# Side-chain replacements in a nanobody against a Neisseria musculi thioesterase-like protein

The site on the thioesterase-like superfamily protein from Neisseria musculi poses a mixed chemical problem. A helix presents a phenylalanine and small alanines beside a short strand, with glutamates and arginines close by. A binder has to cover the nonpolar surface while leaving these charges either paired or exposed to water.

Target sequence: MTRIPIRNYHLDGYGHVNNARYLEFFEEARWNFFGQHRLLPLPEGIILVVARIDIRYLSAAREGQTLAVDTRVRAASERRVMLEQTARCAENGRAAAQAAVTLASVCAESGAAADLPFEFAALLSRQLYRQPAAQACADNKTI

Starting nanobody (VHH) sequence: DVQLQASGGGSVQAGGSLRLSCVASQNISDIEVAGWYRQVPGSQRERVALIADILRLYAGSVEGRFTISRDNAKNSIYLQMNNLKPEDSAVYYCRALSSGSYWGQGTQVTVSS

Predicted complex (target, then binder):
């Protein structure tokens, strides 16, 4: 869970959090999530890069509110990790934005697609088990 | 160290099925990740499937046709291969991660059209 206090420099001309800021908030939350669960660095010169973000803007957020950003591993495939990220207003519980994020596994030197490292699968499987929609929220929020 | 014994290869016609088995010499509960790889002569080994707890990953070319599983009571890891195609012909190797990464010997799968 990453908490982001909303400041005036986050706002657009309508007094709402600018749409582009959510991409930055979700990125900060991904870094915190990977650090907290010791998912980085990947072995064998492999990195995860964002290949796709599908974002929905659900409600406005304003100065003085705090966004709580939750990050969950929803699925994985041979060369991809699929995350779900939700930014919620801590004060009223309303979802401000939600994103489906696809990370691609690539060789850092060549940029070519690469299989998720064999050793990384152990770490990744622990996040899937610990974060079914109901159970993972309880465990991760108390840290 | 883990010793792995792979078996179950053979010859089959296209559309047929085979089940590969990989028996571990040590308690399989100490294995964090297991997988199956295949190699065609002149090529590098490619990963076909892996299993880590509830996570199962498959190469795109086999997804929907192959199923990886494990049976802790039998200390074994399986690859069920259905709807086999000639391009599935290869030597198949199992792999396990515990204190290190270990490989079984290969088992030949040959699919005739």
């Amino acid at each position: 869970m990453t908490r982001i206090p909303i400041r005036n420099y986050h706002l657009d001309g309508y007094g709402h959090v600018n749409n582009a800021r959510y991409l930055e908030f979700f990125e900060e939350a991904r870094w915190n999530f990977f650090g907290q669960h010791r998912l980085l660095p990947l072995p064998e010169g492999i990195i995860l890069v964002v290949a796709r973000i599908d974002i929905r803007y659900l409600s406005a957020a304003r100065e003085g509110q705090t966004l709580a950003v939750d990050t969950r591993v929803r699925a994985a495939s041979e060369r991809r990790v699929m995350l779900e990220q939700t930014a919620r207003c801590a004060e009223n519980g309303r979802a401000a934005a939600q994103a489906a994020v696809t990370l691609a596994s690539v060789c850092a030197e060549s940029g070519a697609a690469a299989d998720l490292p064999f050793e990384f699968a152990a770490l990744l499987s622990r996040q899937l088990y610990r974060q079914p929609a109901a159970q993972a929220c309880a465990d991760n929020k108390t840290i | 160290d883990v010793q792995l014994q792979a078996s179950g290869g053979g010859s089959v016609q296209a559309g047929g099925s085979l089940r590969l088995s990989c028996v571990a010499s040590q308690n399989i509960s100490d294995i964090e990740v297991a997988g199956w790889y295949r190699q065609v002569p002149g090529s590098q080994r490619e990963r076909v499937a892996l299993i880590a707890d509830i996570l199962r990953l498959y190469a795109g070319s086999v997804e929907g046709r192959f199923t990886i599983s494990r049976d802790n009571a039998k200390n074994s890891i399986y690859l069920q291969m259905n709807n086999l195609k000639p391009e599935d012909s290869a030597v198949y190797y199992c792999r396990a991660l515990s204190s290190g990464s270990y490989w079984g010997q290969g088992t030949q799968v040959t699919v005739s059209s």

All structures are computed, and each binding outcome is predicted from the modeled interface rather than measured. Numbering is sequential along each chain and follows no antibody scheme.

In the starting design, nanobody residues V33, L50, R95 and L97 surround target F118. Nanobody E32 and R47 form salt bridges with target R126 and E78, respectively. Each variant makes replacements in the nanobody and is compared with the current lead, initially the starting design.

## A34I/R95W

A34 in CDR1 only grazes target F118, while R95 in CDR3 rests against it. With isoleucine and tryptophan in their places, predicted affinity falls sharply. The variant has no reliably modeled position on the target. Added bulk near F118 or loss of the arginine could be responsible, but the two replacements cannot be separated.

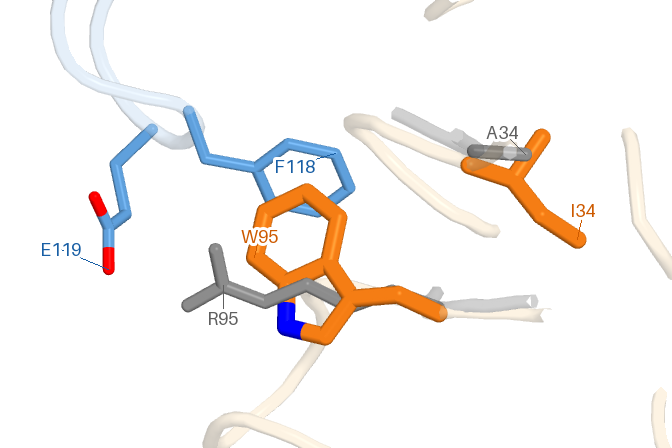
A34I/R95W is laid onto the earlier design's pose near target F118 and E119, with old side chains gray, new ones orange and target residues blue. The close-ups each come from a single predicted structure, whose polar contacts are dashed; only those that persist from model to model count as bonds in the text.

## A34M/L50M

Methionine replaces both A34, at the margin of target F118, and CDR2 residue L50, which contacts target F118 and A121. Predicted binding is greatly reduced. No dependable complex emerges, so it is only a conjecture that long, flexible side chains fit this surface less well.

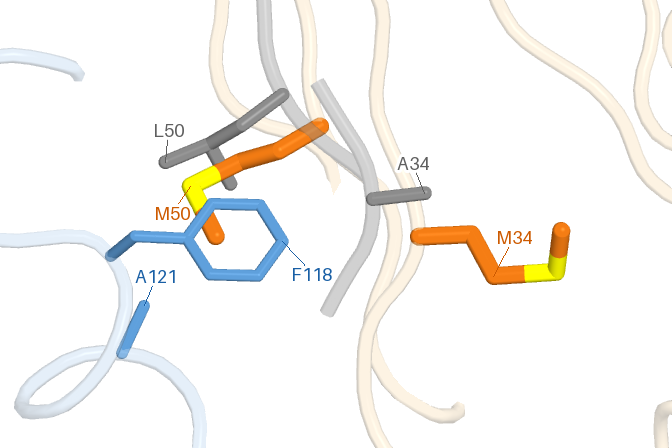
A34M/L50M is shown with target F118 and A121.

## L57I

L57 in CDR2 lies against target strand residues A76 and S77. When it becomes isoleucine, predicted affinity rises, and this variant becomes the current lead.

I57 keeps the strand contacts and also reaches target E78, while the backbone of nanobody G60 gains a hydrogen bond to that glutamate. Leucine and isoleucine are the same size, so the likely explanation is shape: branching nearer the backbone may let this segment settle more closely against the target.

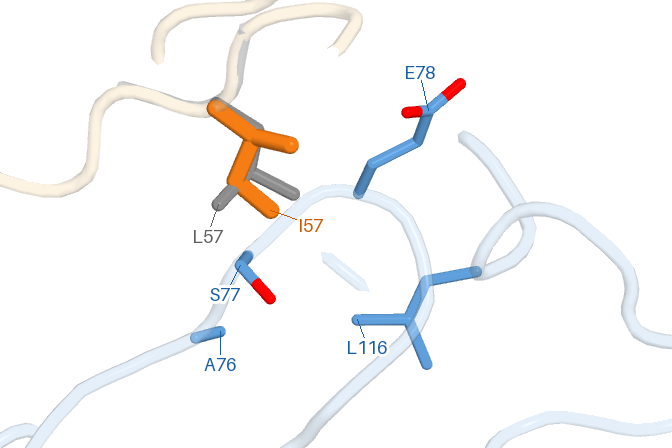
L57I is shown with target A76, S77, E78 and L116.

## A96S

Serine adds a hydroxyl at CDR3 position 96, where alanine makes only glancing contact with target F118. Predicted binding is essentially unchanged, and the replacement is not kept. S96 is just as peripheral, which suggests that the hydroxyl has little to engage.

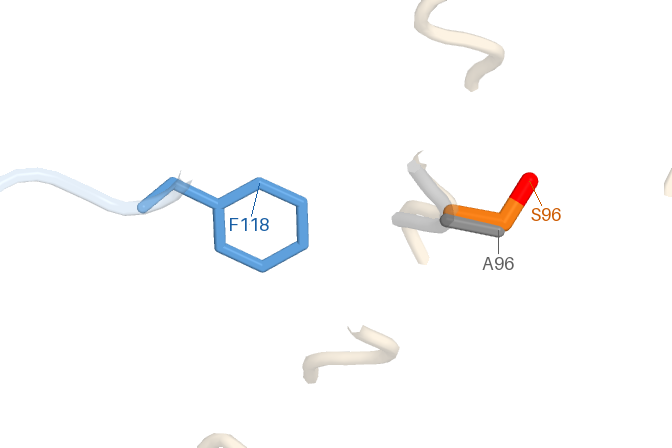
A96S is shown beside target F118.

## I57V/L97R

This variant shortens I57, which spans target A76, S77 and E78, and puts arginine in place of CDR3 residue L97, which touches target F118 and E119. Predicted affinity falls steeply.

R97 retains the leucine's partners and adds a salt bridge to E119. However, V57 loses target A76, nanobody E32 loses target A122, and nanobody V33 loses target A121. The new charge pair apparently fails to offset the thinner packing, although neither replacement can be blamed alone.

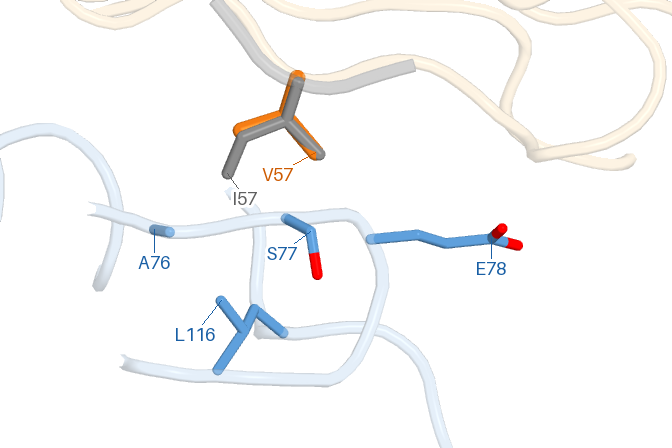
I57V is shown with target A76, S77, E78 and L116.

## E32D/A52P

E32 in CDR1 contacts target A122 and pairs with target R126, and A52 in CDR2 sits against target A121. Replacing them with aspartate and proline greatly reduces predicted binding. The modeled arrangement is too uncertain to show new contacts. A shorter acid might fall short of R126, or proline might distort the CDR2 backbone.

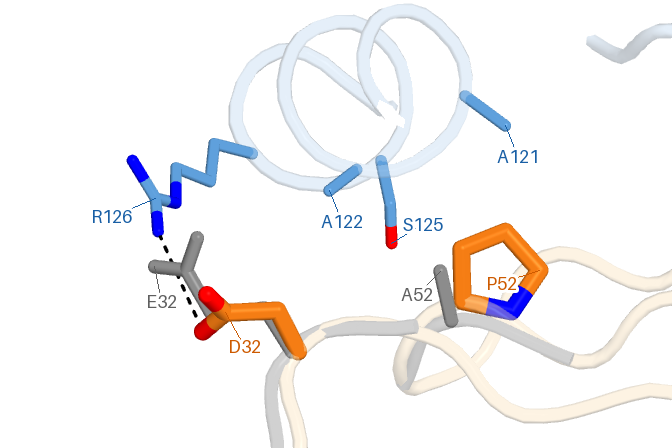
E32D/A52P is shown with target A121, A122, S125 and R126.

## V33A/I54D

Alanine replaces V33 in CDR1, which touches target F118, A121 and A122. Aspartate replaces I54 in CDR2, which in the current lead touches target L128 and R130. Predicted binding is improved, and both replacements are carried forward with L57I.

A33 still contacts F118 and A122, while D54 gives up L128 and forms a salt bridge with R130. Nanobody E32, Y37 and A52 lose their packing against target A122, F118 and A121, respectively. A polar residue may suit the surroundings of R130 better than isoleucine, or the smaller alanine may ease the fit against the helix. Neither effect is isolated.

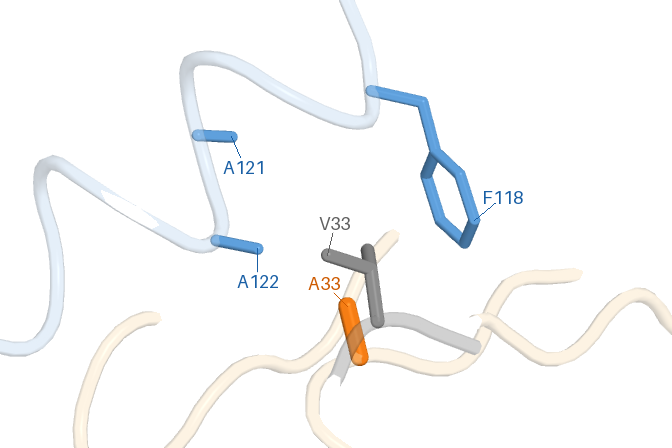
V33A is shown with target F118, A121 and A122.

## G35D

Aspartate replaces G35, a CDR1 residue with scant contact to target F118. Predicted affinity holds about level, so the current lead keeps glycine. D35 does lie against the phenylalanine, but the cost of bringing a carboxylate near a nonpolar ring may cancel the added contact.

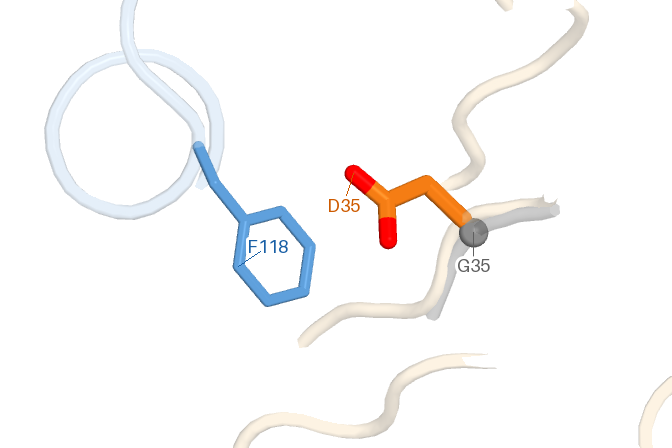
G35D is shown beside target F118.

## I57V/R95I

Valine replaces I57, the partner of target A76, S77 and E78. Isoleucine replaces R95, which in the current lead both contacts target F118 and forms a salt bridge with target E119. A large fall in predicted affinity follows, and the nanobody cannot be placed with confidence. Isoleucine cannot pair with E119 and valine offers the strand less surface, so either could contribute.

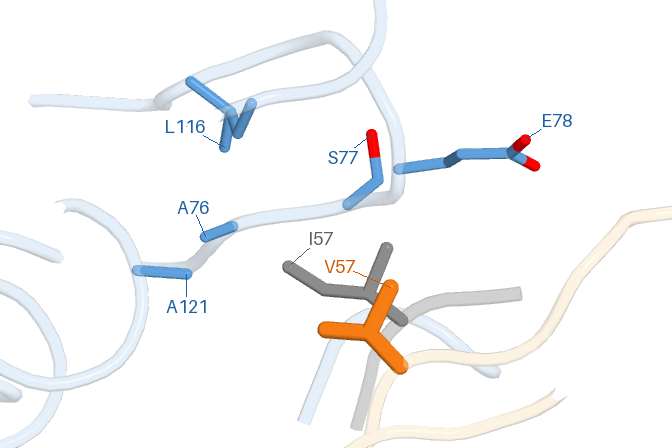
I57V is shown with target A76, S77, E78, L116 and A121.

## R95N/L97M

R95 and L97, the CDR3 residues that engage target F118 and E119, become asparagine and methionine. Predicted binding is strongly reduced, with no trustworthy geometry to inspect. Every variant lacking R95 has fared poorly, consistent with a need for its long, positively charged side chain, but each also carries a second replacement.

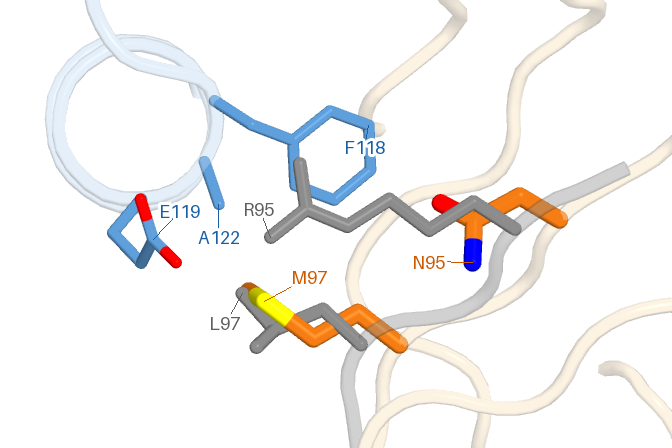
R95N/L97M is shown with target F118, E119 and A122.

## A33E/Y58W

Glutamate replaces A33, which faces target F118 and A122, and tryptophan replaces CDR2 residue Y58, which brushes target E78. Predicted affinity drops far below that of the current lead. The binding mode is unresolved. A charge against the nonpolar helix face is a plausible cause, though the larger ring at position 58 may also matter.

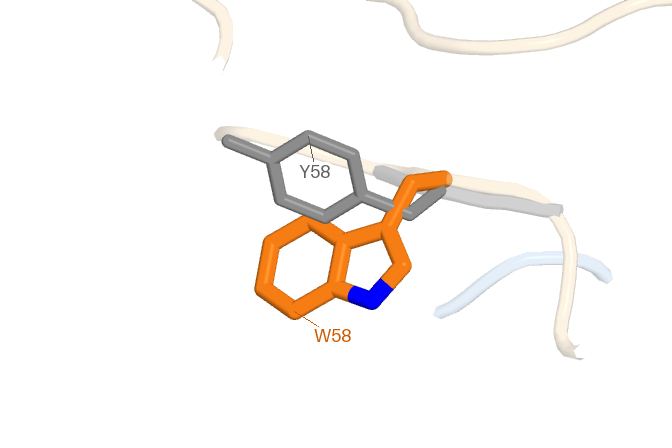
Y58W is laid onto the earlier design's pose, with no target residue close enough to be drawn.

## D54S

Serine replaces D54, the salt-bridge partner of target R130. There is little change in predicted binding, and aspartate stays in the current lead.

S54 only skims target L128 and R130, so the salt bridge appears dispensable. The earlier gain from V33A/I54D may therefore owe more to removing isoleucine or shrinking residue 33 than to pairing charges.

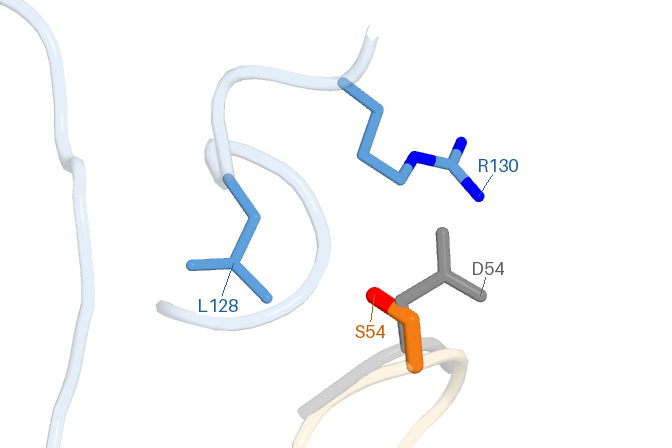
D54S is shown with target L128 and R130.

## L50F/I57T

L50, against target F118 and A121, becomes phenylalanine, and I57, along target A76 to E78, becomes threonine. Predicted affinity falls.

F50 extends its contacts to target A122, but T57 loses A76, and the hydrogen bond from nanobody G60 to target E78 disappears. Threonine and valine both branch like isoleucine yet fail to reach A76, suggesting that length matters alongside shape. The larger ring at position 50 may carry its own cost.

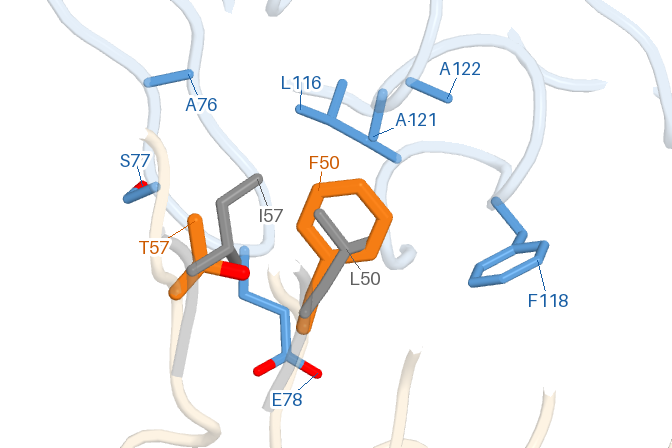
L50F/I57T is shown with target A76, S77, E78, L116, F118, A121 and A122.

## A34M

Methionine again replaces A34 at the fringe of target F118, this time alone. Predicted binding is about the same, and the replacement is not adopted. M34 remains marginal to the interface. This tolerance points to L50M, or the combination, as the source of the loss in A34M/L50M, although that variant was built on a different lead.

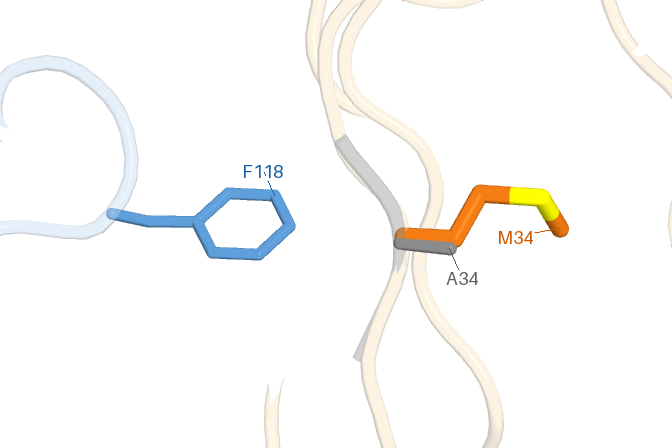
A34M is shown beside target F118.

## L50G/L55I

Glycine removes the L50 side chain from target F118 and A121. Isoleucine replaces CDR2 residue L55, which contacts target A76, A121 and S125. The result is a large reduction in predicted binding.

The nanobody adopts a different pose, with G50 hardly reaching target F118 and E119, and I55 lying against target A122, S125, R126 and Y129. Losing the leucine beside F118 plausibly removes support for the original orientation, though altered branching at position 55 could also promote the shift.

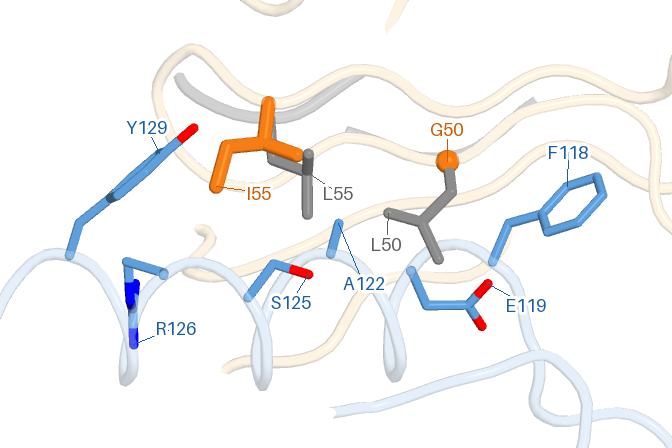
L50G/L55I is shown with the old binder laid onto the new pose, near target F118, E119, A122, S125, R126 and Y129.

## G35R

Arginine replaces G35, which lies just within reach of target F118. Predicted affinity falls sharply, and no well-defined complex is obtained. Because aspartate is tolerated here, glycine itself is not required. Arginine's length or positive charge is the more likely difficulty.

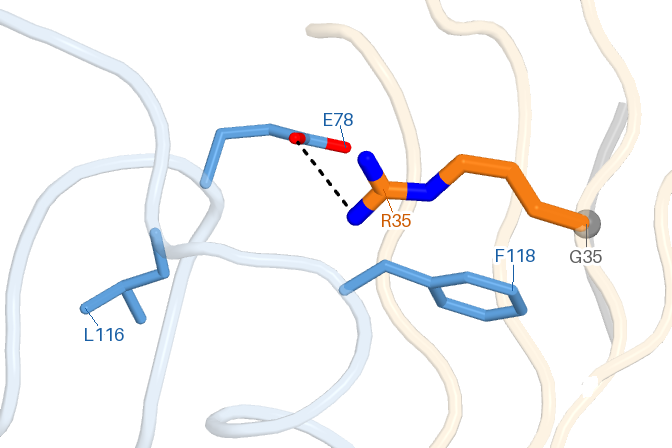
G35R is shown with target E78, L116 and F118.

## A59K/S99G

Lysine replaces A59, a CDR2 residue in faint contact with target E78, and glycine replaces S99, a CDR3 residue with no persistent target contact. Predicted affinity rises, making this variant the current lead.

The contacts do not explain the gain, since K59 only brushes E78 and G99 has no regular partner. Longer-range attraction to the glutamate or a change in CDR3 flexibility is possible, but neither is demonstrated.

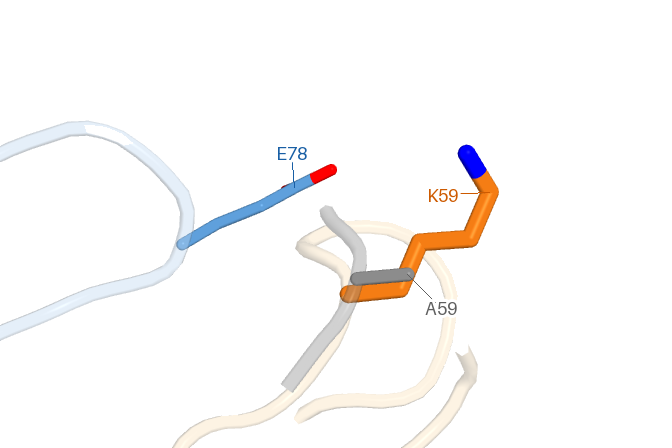
A59K is shown beside target E78.

## R56I

R56 in CDR2, which lightly touches target A76, becomes isoleucine. Predicted binding is effectively unchanged, and arginine is retained. I56 makes no lasting contact with the target, consistent with a position that contributes little to the interface.

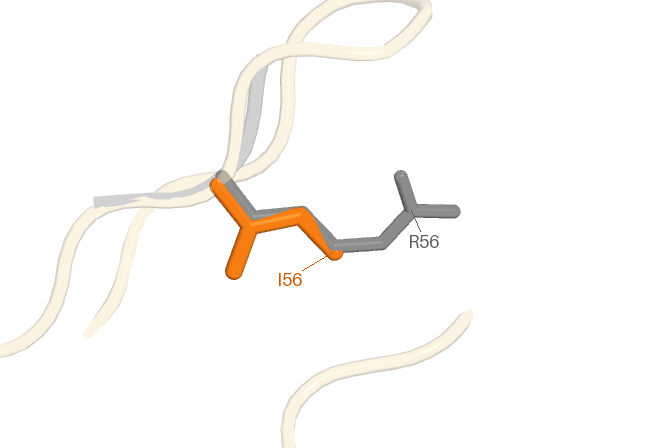
R56I is shown with no target residue near enough to be drawn.

## V33A/I54D/L57I/A59K/S99G

The best design overall combines these five replacements, and its predicted binding is greatly improved over the start.

Final nanobody sequence: DVQLQASGGGSVQAGGSLRLSCVASQNISDIEAAGWYRQVPGSQRERVALIADDLRIYKGSVEGRFTISRDNAKNSIYLQMNNLKPEDSAVYYCRALSGGSYWGQGTQVTVSS

Its interface is modeled with confidence. Hydrogen bonds supplement the nonpolar packing, running from nanobody R47 to the backbone of target L116, from nanobody D53 to target S125, and from the nanobody G60 backbone to target E78. Nanobody D54 and R95 form salt bridges with target R130 and E119, respectively.

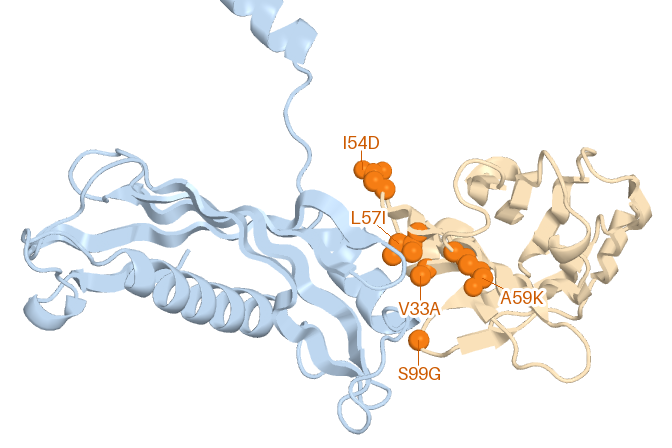
The whole final complex is shown with the target pale blue, the nanobody pale orange and the side chains that differ from the start as orange spheres.

## What the predictions favor at this site

The predictions favor a closely fitted, largely nonpolar enclosure for target F118, A121 and A122. The nanobody supplies it with a small residue at 33, leucines at 50 and 97, and an arginine at 95 that also pairs with target E119. These preferences rest on paired replacements, so their individual weights are uncertain. Nanobody L55 links the target's helix and strand, and the clearest single preference is for isoleucine at 57, spanning target A76 to E78.

The periphery is more permissive. Nanobody position 54 accepts aspartate or serine, K59 and G99 are favored as a pair, and A34M, G35D, R56I and A96S make little predicted difference. The predictions argue against arginine at 35 and, less directly, against a charge at 33, a shorter side chain at 57, the E32D/A52P pair, and replacing L50, R95 or L97. An added salt bridge is no assurance of higher predicted affinity, particularly when packing against the helix and strand is lost.